The target is a nuclear transport factor 2 family protein from Actinomycetes, possibly a single domain of it, and the starting design is a helical minibinder of 88 residues.

Target: MYRMIVRRIVRSAFAALSRGELSMLDQMSVDVHHSFPSDGALGGERHTRADLAAWFHRLHRLLPGLQFQVHAIAVDGWPWDTTIGVEWTDTAVLLDGGPYTNNGAHILRMRWGKIISLHAYVHDVAVIDDALARVAATGVDEATAPPIVTAPTVVGAR

Starting design: MIALIFSAMAFAAMKKELINKKKLKKIIKEIRKYLSKEDVEKRVKALKNFDVNNPELYDDDDDEITKEELKELAKISLEGWEKILKEL

Modelled complex:
Amino acid sequence: MYRMIVRRIVRSAFAALSRGELSMLDQMSVDVHHSFPSDGALGGERHTRADLAAWFHRLHRLLPGLQFQVHAIAVDGWPWDTTIGVEWTDTAVLLDGGPYTNNGAHILRMRWGKIISLHAYVHDVAVIDDALARVAATGVDEATAPPIVTAPTVVGAR
Amino acid sequence: MIALIFSAMAFAAMKKELINKKKLKKIIKEIRKYLSKEDVEKRVKALKNFDVNNPELYDDDDDEITKEELKELAKISLEGWEKILKEL
Repeated sequence: MYRMIVRRIVRSAFAALSRGELSMLDQMSVDVHHSFPSDGALGGERHTRADLAAWFHRLHRLLPGLQFQVHAIAVDGWPWDTTIGVEWTDTAVLLDGGPYTNNGAHILRMRWGKIISLHAYVHDVAVIDDALARVAATGVDEATAPPIVTAPTVVGAR
Repeated sequence: MIALIFSAMAFAAMKKELINKKKLKKIIKEIRKYLSKEDVEKRVKALKNFDVNNPELYDDDDDEITKEELKELAKISLEGWEKILKEL
């Protein structure tokens, strides 16, 4: 029962992202922690919903029409403390007219229906960085921009 | 939409705790970490407009829930969120 509800939340979020919509941001906490595995413009970590929104807008500018196919959703925990694993393939036609595809996963943590962390993992990080280089070659300067907020892993930092 | 009923299982398990004022305060304190009053108001509004016949509520690959079960979950969710909302 609960597992079904959580799977529906996740499918809805990925469907919205595939449509270029950001309605899933309403399901994010204000201090959501996000990471994406790239050395370039889509990489680093965000620690606010506002920065995550900026990251999604950049994603849609750099990879317009990016589609997600969800393969599996694993759900563990309770409505007040849930861990979710999502396996997917993403595809696009990049701005240079050529194809893009990668396989990946997200680990999400959710509290009372708010996503408090969202961490992406991809099969091949080089594919993402190559895609950014292909987009940059079309004259899109943002594809070489520094990542939106890179936070170090903090042990003792203040 | 479907996220609106996800709390029903939590509230059903915590029904005695939601009646107890001390335990309710503890639950409210935890919920305030993640949800604004506006977030809860949106949930209450959506649950008041709940339509069990909405096809978006059903997954063809998942037959674990009947319409009657979904109605009961929506009712429990609404009661729980209304109680939380009064304290926010």

The binder's first helix lies against the target's N-terminal helix and its loop residues P79, W80 and W112. Binder helices 2 and 3 meet the target's R111 to I116 stretch, while an acidic binder loop runs past target M4 and R8. All structures and effects on binding here come from computation, not experiment. Each mutant is made from the current lead and compared with it.

Is L35F/E64D predicted to improve binding, or is it a liability?

Result: It's a liability. In the binder's loops, F35 adds target W112 to the leucine's contact with K114, and D64 settles against target M4. However, binder E56, Y58 and D59 let go of target R8, which may outweigh those gains. The starting design remains the lead.

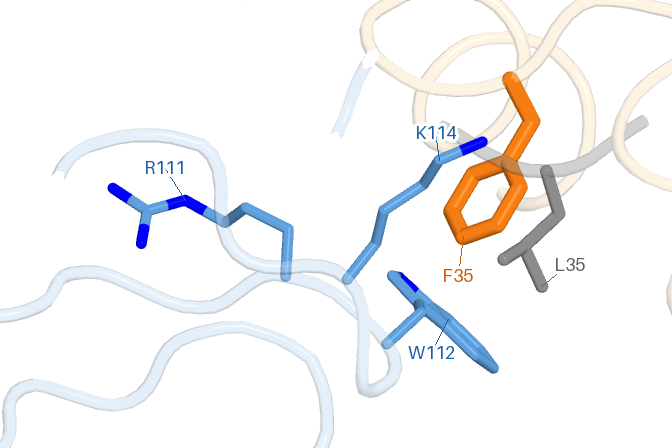
L35F near target R111, W112 and K114, with the old side chain gray, the new one orange and target residues blue. Dashes in these pictures mark polar contacts in a single prediction; the text goes by what most predictions agree on, which may be fewer bonds.

Is the interaction with the target likely to be reinforced by A3I/E30D?

Result: Yes, likely reinforced. In helix 1, A3 touched only target I9, whereas the larger I3 spreads over S12, A13, M24 and Q27. In helix 2, D30 hydrogen-bonds to target W112, where the longer glutamate had no stable partner. Either could help, despite some contacts lost elsewhere. This mutant becomes the lead.

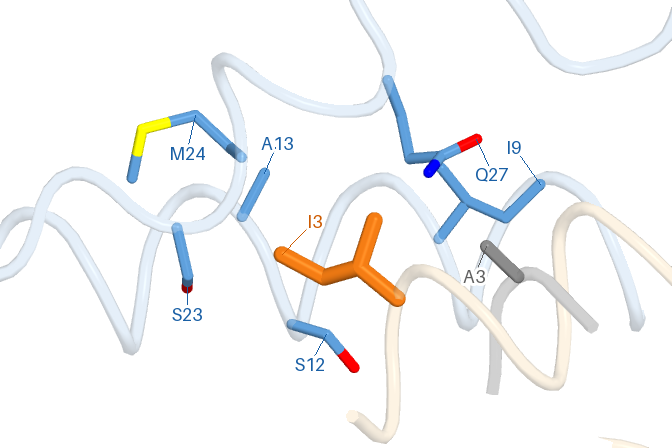
A3I among target I9, S12, A13, M24 and Q27, with the old binder overlaid on the new pose.

Is the D30E/Y34R mutant predicted to be a poorer binder than the current lead?

Result: Yes, far poorer. These helix 2 substitutions replace the aspartate bonded to target W112 and the tyrosine resting on R111, W112 and I116. Arginine might be repelled by target R111, but the mutant cannot be docked reliably, so no new contacts can be read. The lead stays.

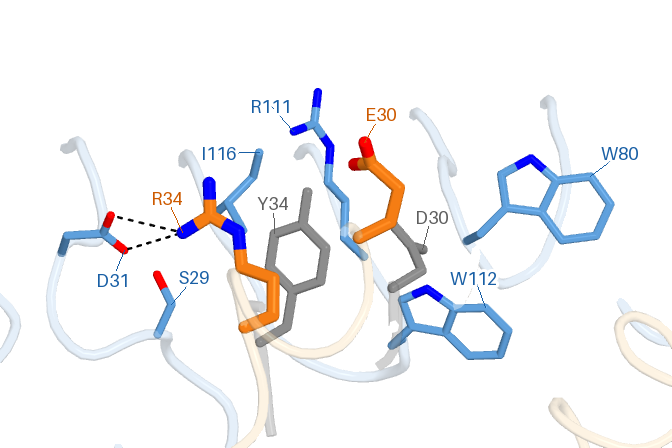
Y34R and D30E with target W80, R111, W112 and I116.

How is Y34Q/E56D expected to change binding?

Result: It erodes binding. Q34 still touches target R111 and W112, but trades I116 for K114. Losing the ring's broad packing surface may cost more than D56, in the loop, gains from a new backbone hydrogen bond to target R8. Neither substitution is kept.

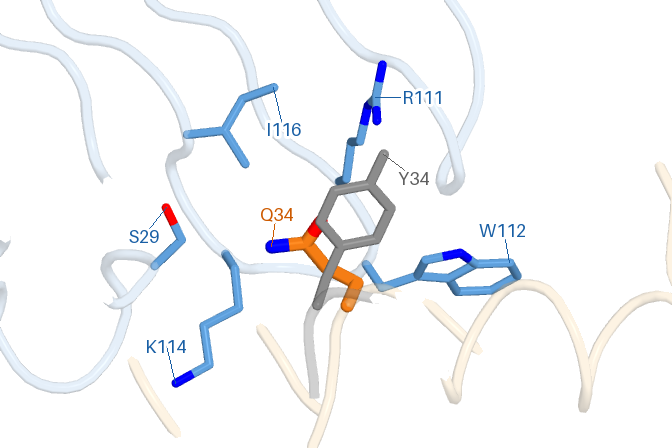
Y34Q beside target R111, W112, K114 and I116.

Does S7L/A10V improve predicted binding, or is it a liability?

Result: Neither; it's neutral. In helix 1, L7 packs against target I9, Q27 and G113, which serine only grazed, and V10 reaches just target Y2, as alanine did. Binder D59 meanwhile leaves target R8, perhaps offsetting the extra packing. The lead is unchanged.

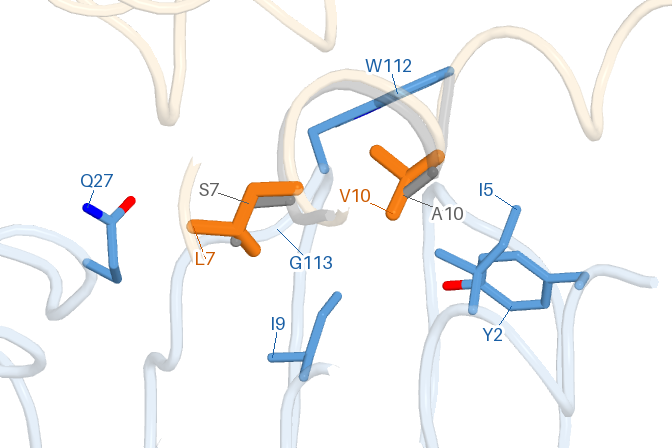
A10V and S7L near target Y2, I9, Q27 and G113.

Is S7L/D59E likely to reinforce the interaction?

Result: No, it is likely left as is. L7 packs as it did in the previous mutant. In the loop, E59 drops the aspartate's contact with target R8, but binder D60 takes it over. Leucine at 7 again brings no evident benefit, and the lead stands.

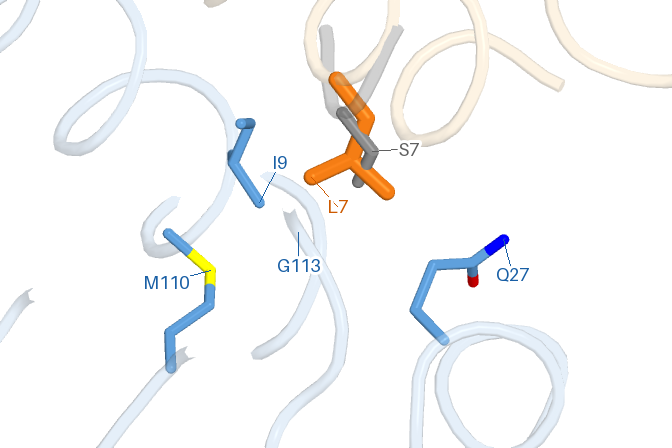
S7L beside target I9, Q27, M110 and G113.

Is A10L/A13F modelled as a poorer binder than the current lead?

Result: No, as a better one. Both helix 1 alanines touched only target Y2. L10 now also reaches I5, I9 and M110, while F13 adds the target's M1 and I5. Larger nonpolar side chains probably bury this hydrophobic surface more fully, though their shares cannot be separated. Both are carried forward.

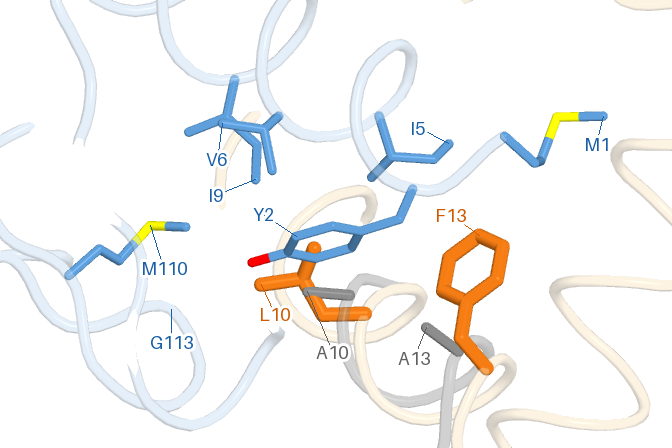
A10L and A13F against target M1, Y2, I5, I9 and M110.

What does Y34W/D39W do to predicted binding?

Result: It erodes binding severely. W34 covers target R111 and I116, as tyrosine did, and also touches W112. In helix 3, W39 leans on target D26, Q27 and K114 but cannot form the aspartate's salt bridge to K114. The lost charge pair or the added bulk may be responsible. The lead is retained.

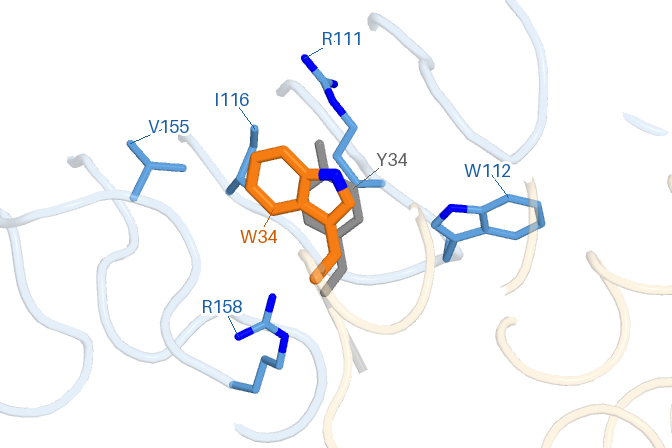
Y34W near target R111, W112 and I116.

Is F6Y/E64P expected to improve binding, or is it a liability?

Result: It improves binding. In helix 1, Y6 keeps the ring's packing on target I5, R8 and I9, and adds a hydrogen bond to R8. P64 only brushes the target, but proline may shape the loop: binder D63 gains contact with target R7 and R8 and a salt bridge to R11, while binder D62 loses its bridge to R7. This is the new lead.

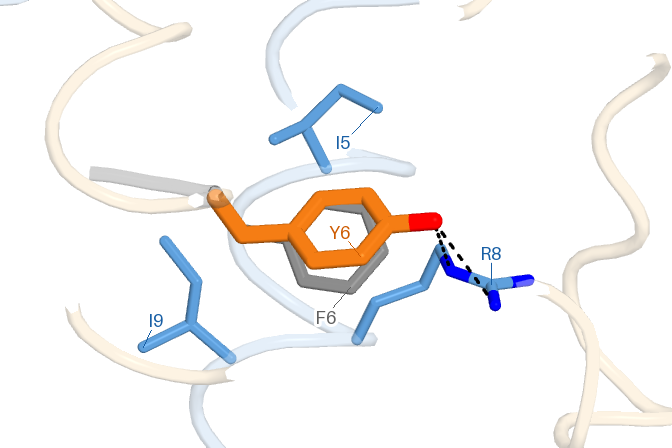
F6Y with target I5, R8 and I9.

Is the interaction likely to be reinforced by M9L/D62E?

Result: No, likely left as is. Position 9 in helix 1 has no lasting target contact with either side chain. In the loop, E62 preserves the aspartate's salt bridge to target R11, suggesting that either acid will serve. The lead does not change.

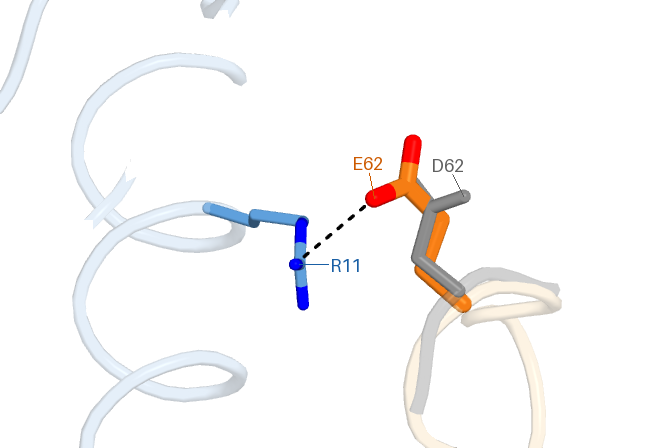
D62E beside target R11.

Is R43Y/D62E predicted to bind more poorly than the current lead?

Result: No, it is an equivalent binder. In helix 3, Y43 keeps the arginine's hydrogen bond to the target's W112 backbone and adds one to Q27. E62 switches from target R11 to R7, and binder D63 loses its arginine contacts as D60 and I65 gain others. These exchanges may cancel, and the lead stays.

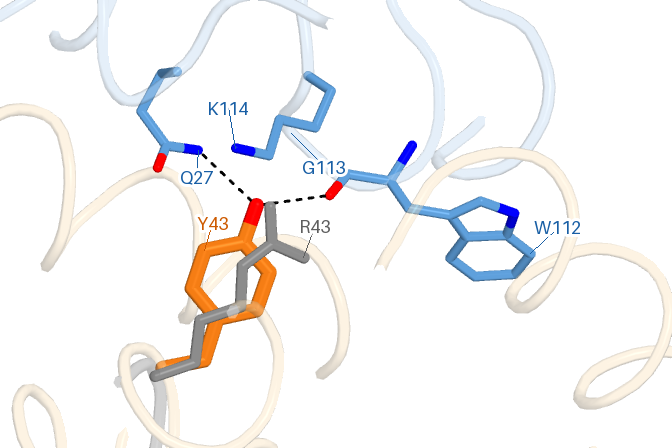
R43Y near target Q27 and W112.

How does S7A/R43Y change modelled binding?

Result: It leaves binding as is. In the current lead, S7 hydrogen-bonds to target Q27 and the G113 backbone, whereas A7 merely packs against Q27. Y43 again bonds to Q27 and the W112 backbone, which may compensate, or the serine's bonds may matter little. Neither substitution is adopted.

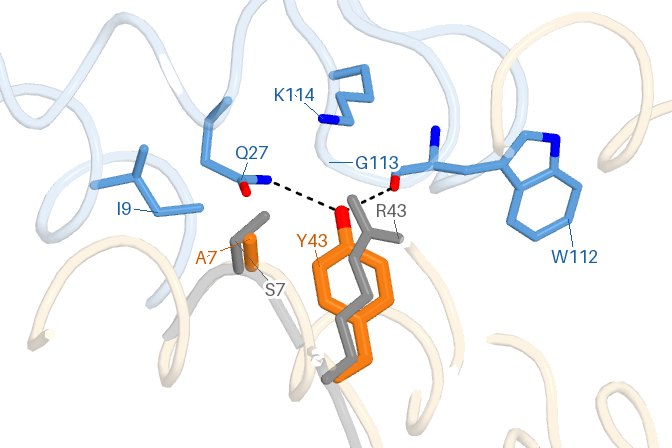
R43Y and S7A with target Q27, W112 and G113.

Is D30G/D39F predicted to improve binding, or is it a liability?

Result: It's a major liability. G30 gives up the hydrogen bond to target W112, and glycine may also loosen helix 2. F39 loses the salt bridge to target K114 and finds no replacement, while binder R43 releases the W112 backbone. Losing these polar anchors together plausibly explains the drop. The lead holds.

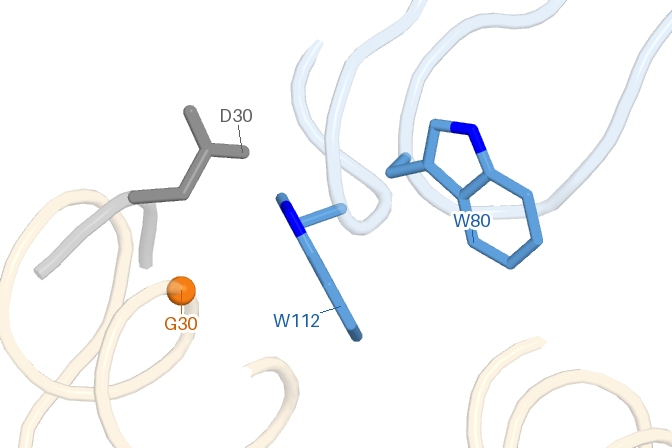
D30G near target W80 and W112.

Is M1L/F13L likely to reinforce the interaction?

Result: No, it is likely to undermine it badly. The binder's first residue stays clear of the target either way. L13 keeps target Y2 but loses the ring's reach to the target's M1 and I5, and binder M14 and E69 slip off target P79 and M1, respectively. The contacts point toward position 13, though it is not changed alone. The lead is kept.

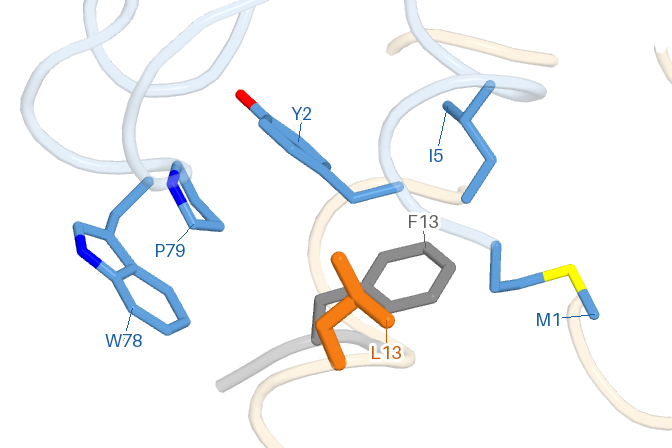
F13L beside target M1, Y2, I5 and P79.

Is L57F/L73M expected to be a poorer binder than the current lead?

Result: No, an equivalent one. Loop position 57 bonds to target R8 through its backbone, which phenylalanine still does. In helix 4, M73 covers the target's M1 and I5 just as the similarly nonpolar leucine did. The lead remains.

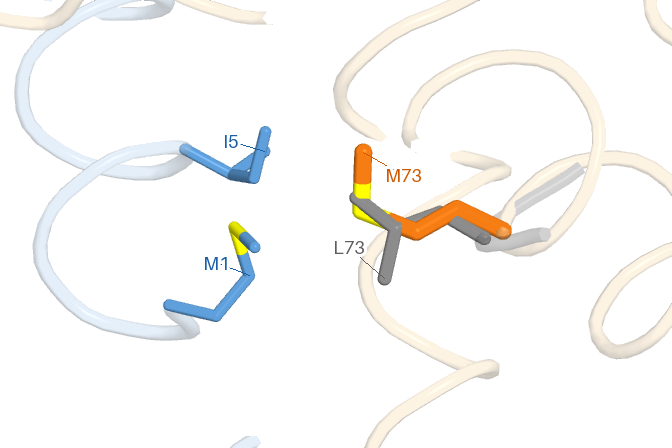
L73M against target M1 and I5.

What is the predicted effect of I27L/L57T on binding?

Result: It erodes binding. In helix 2, L27 rests on target W112 as isoleucine did. T57 loses the backbone hydrogen bond to target R8, perhaps because a β-branched residue bends the loop differently. Binder M14 and D62 also lose packing on target P79 and R11, respectively. Both substitutions are dropped.

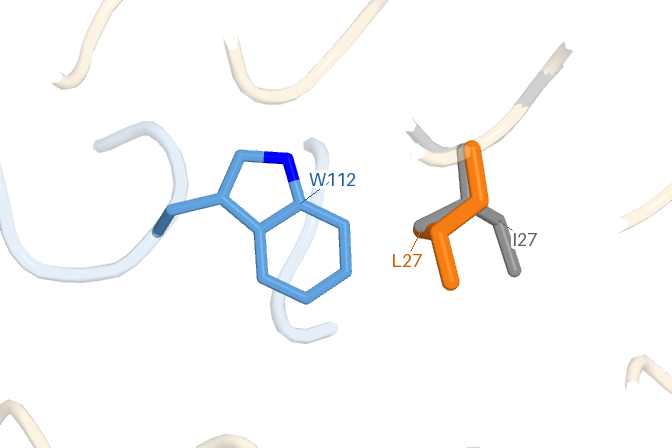
I27L beside target W112.

The best design overall is A3I/F6Y/A10L/A13F/E30D/E64P, which has a confidently modelled interface and is predicted to bind far better than the starting design.

Final design: MIILIYSAMLFAFMKKELINKKKLKKIIKDIRKYLSKEDVEKRVKALKNFDVNNPELYDDDDDPITKEELKELAKISLEGWEKILKEL

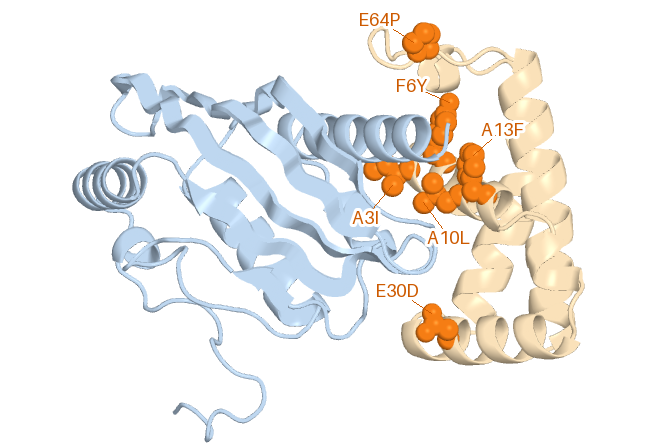
The final complex, with the target pale blue, the binder pale orange and side chains that differ from the start as orange spheres.

The predictions favor a binder that covers the target's N-terminal hydrophobic surface with sizeable side chains from helix 1: leucine at 10, phenylalanine at 13 and a tyrosine at 6 that also bonds to target R8, with isoleucine at 3 extending to target M24. Around target W112, they favor nonpolar packing from binder F11, M14, I27 and I31, tyrosine at 34, aspartate at 30 for a hydrogen bond, and aspartate at 39 to pair with target K114. The binder's acidic D60, D62 and D63, followed by P64, suit target R7, R8 and R11. Binder positions 7, 9, 43, 62 and 73 appear to tolerate the alternatives tried.

Because substitutions come in pairs, individual blame is inferred. Still, the predictions argue against shrinking binder F13, replacing Y34 or D30, swapping D39 for an aromatic residue, or disturbing the loop backbone's hold on target R8.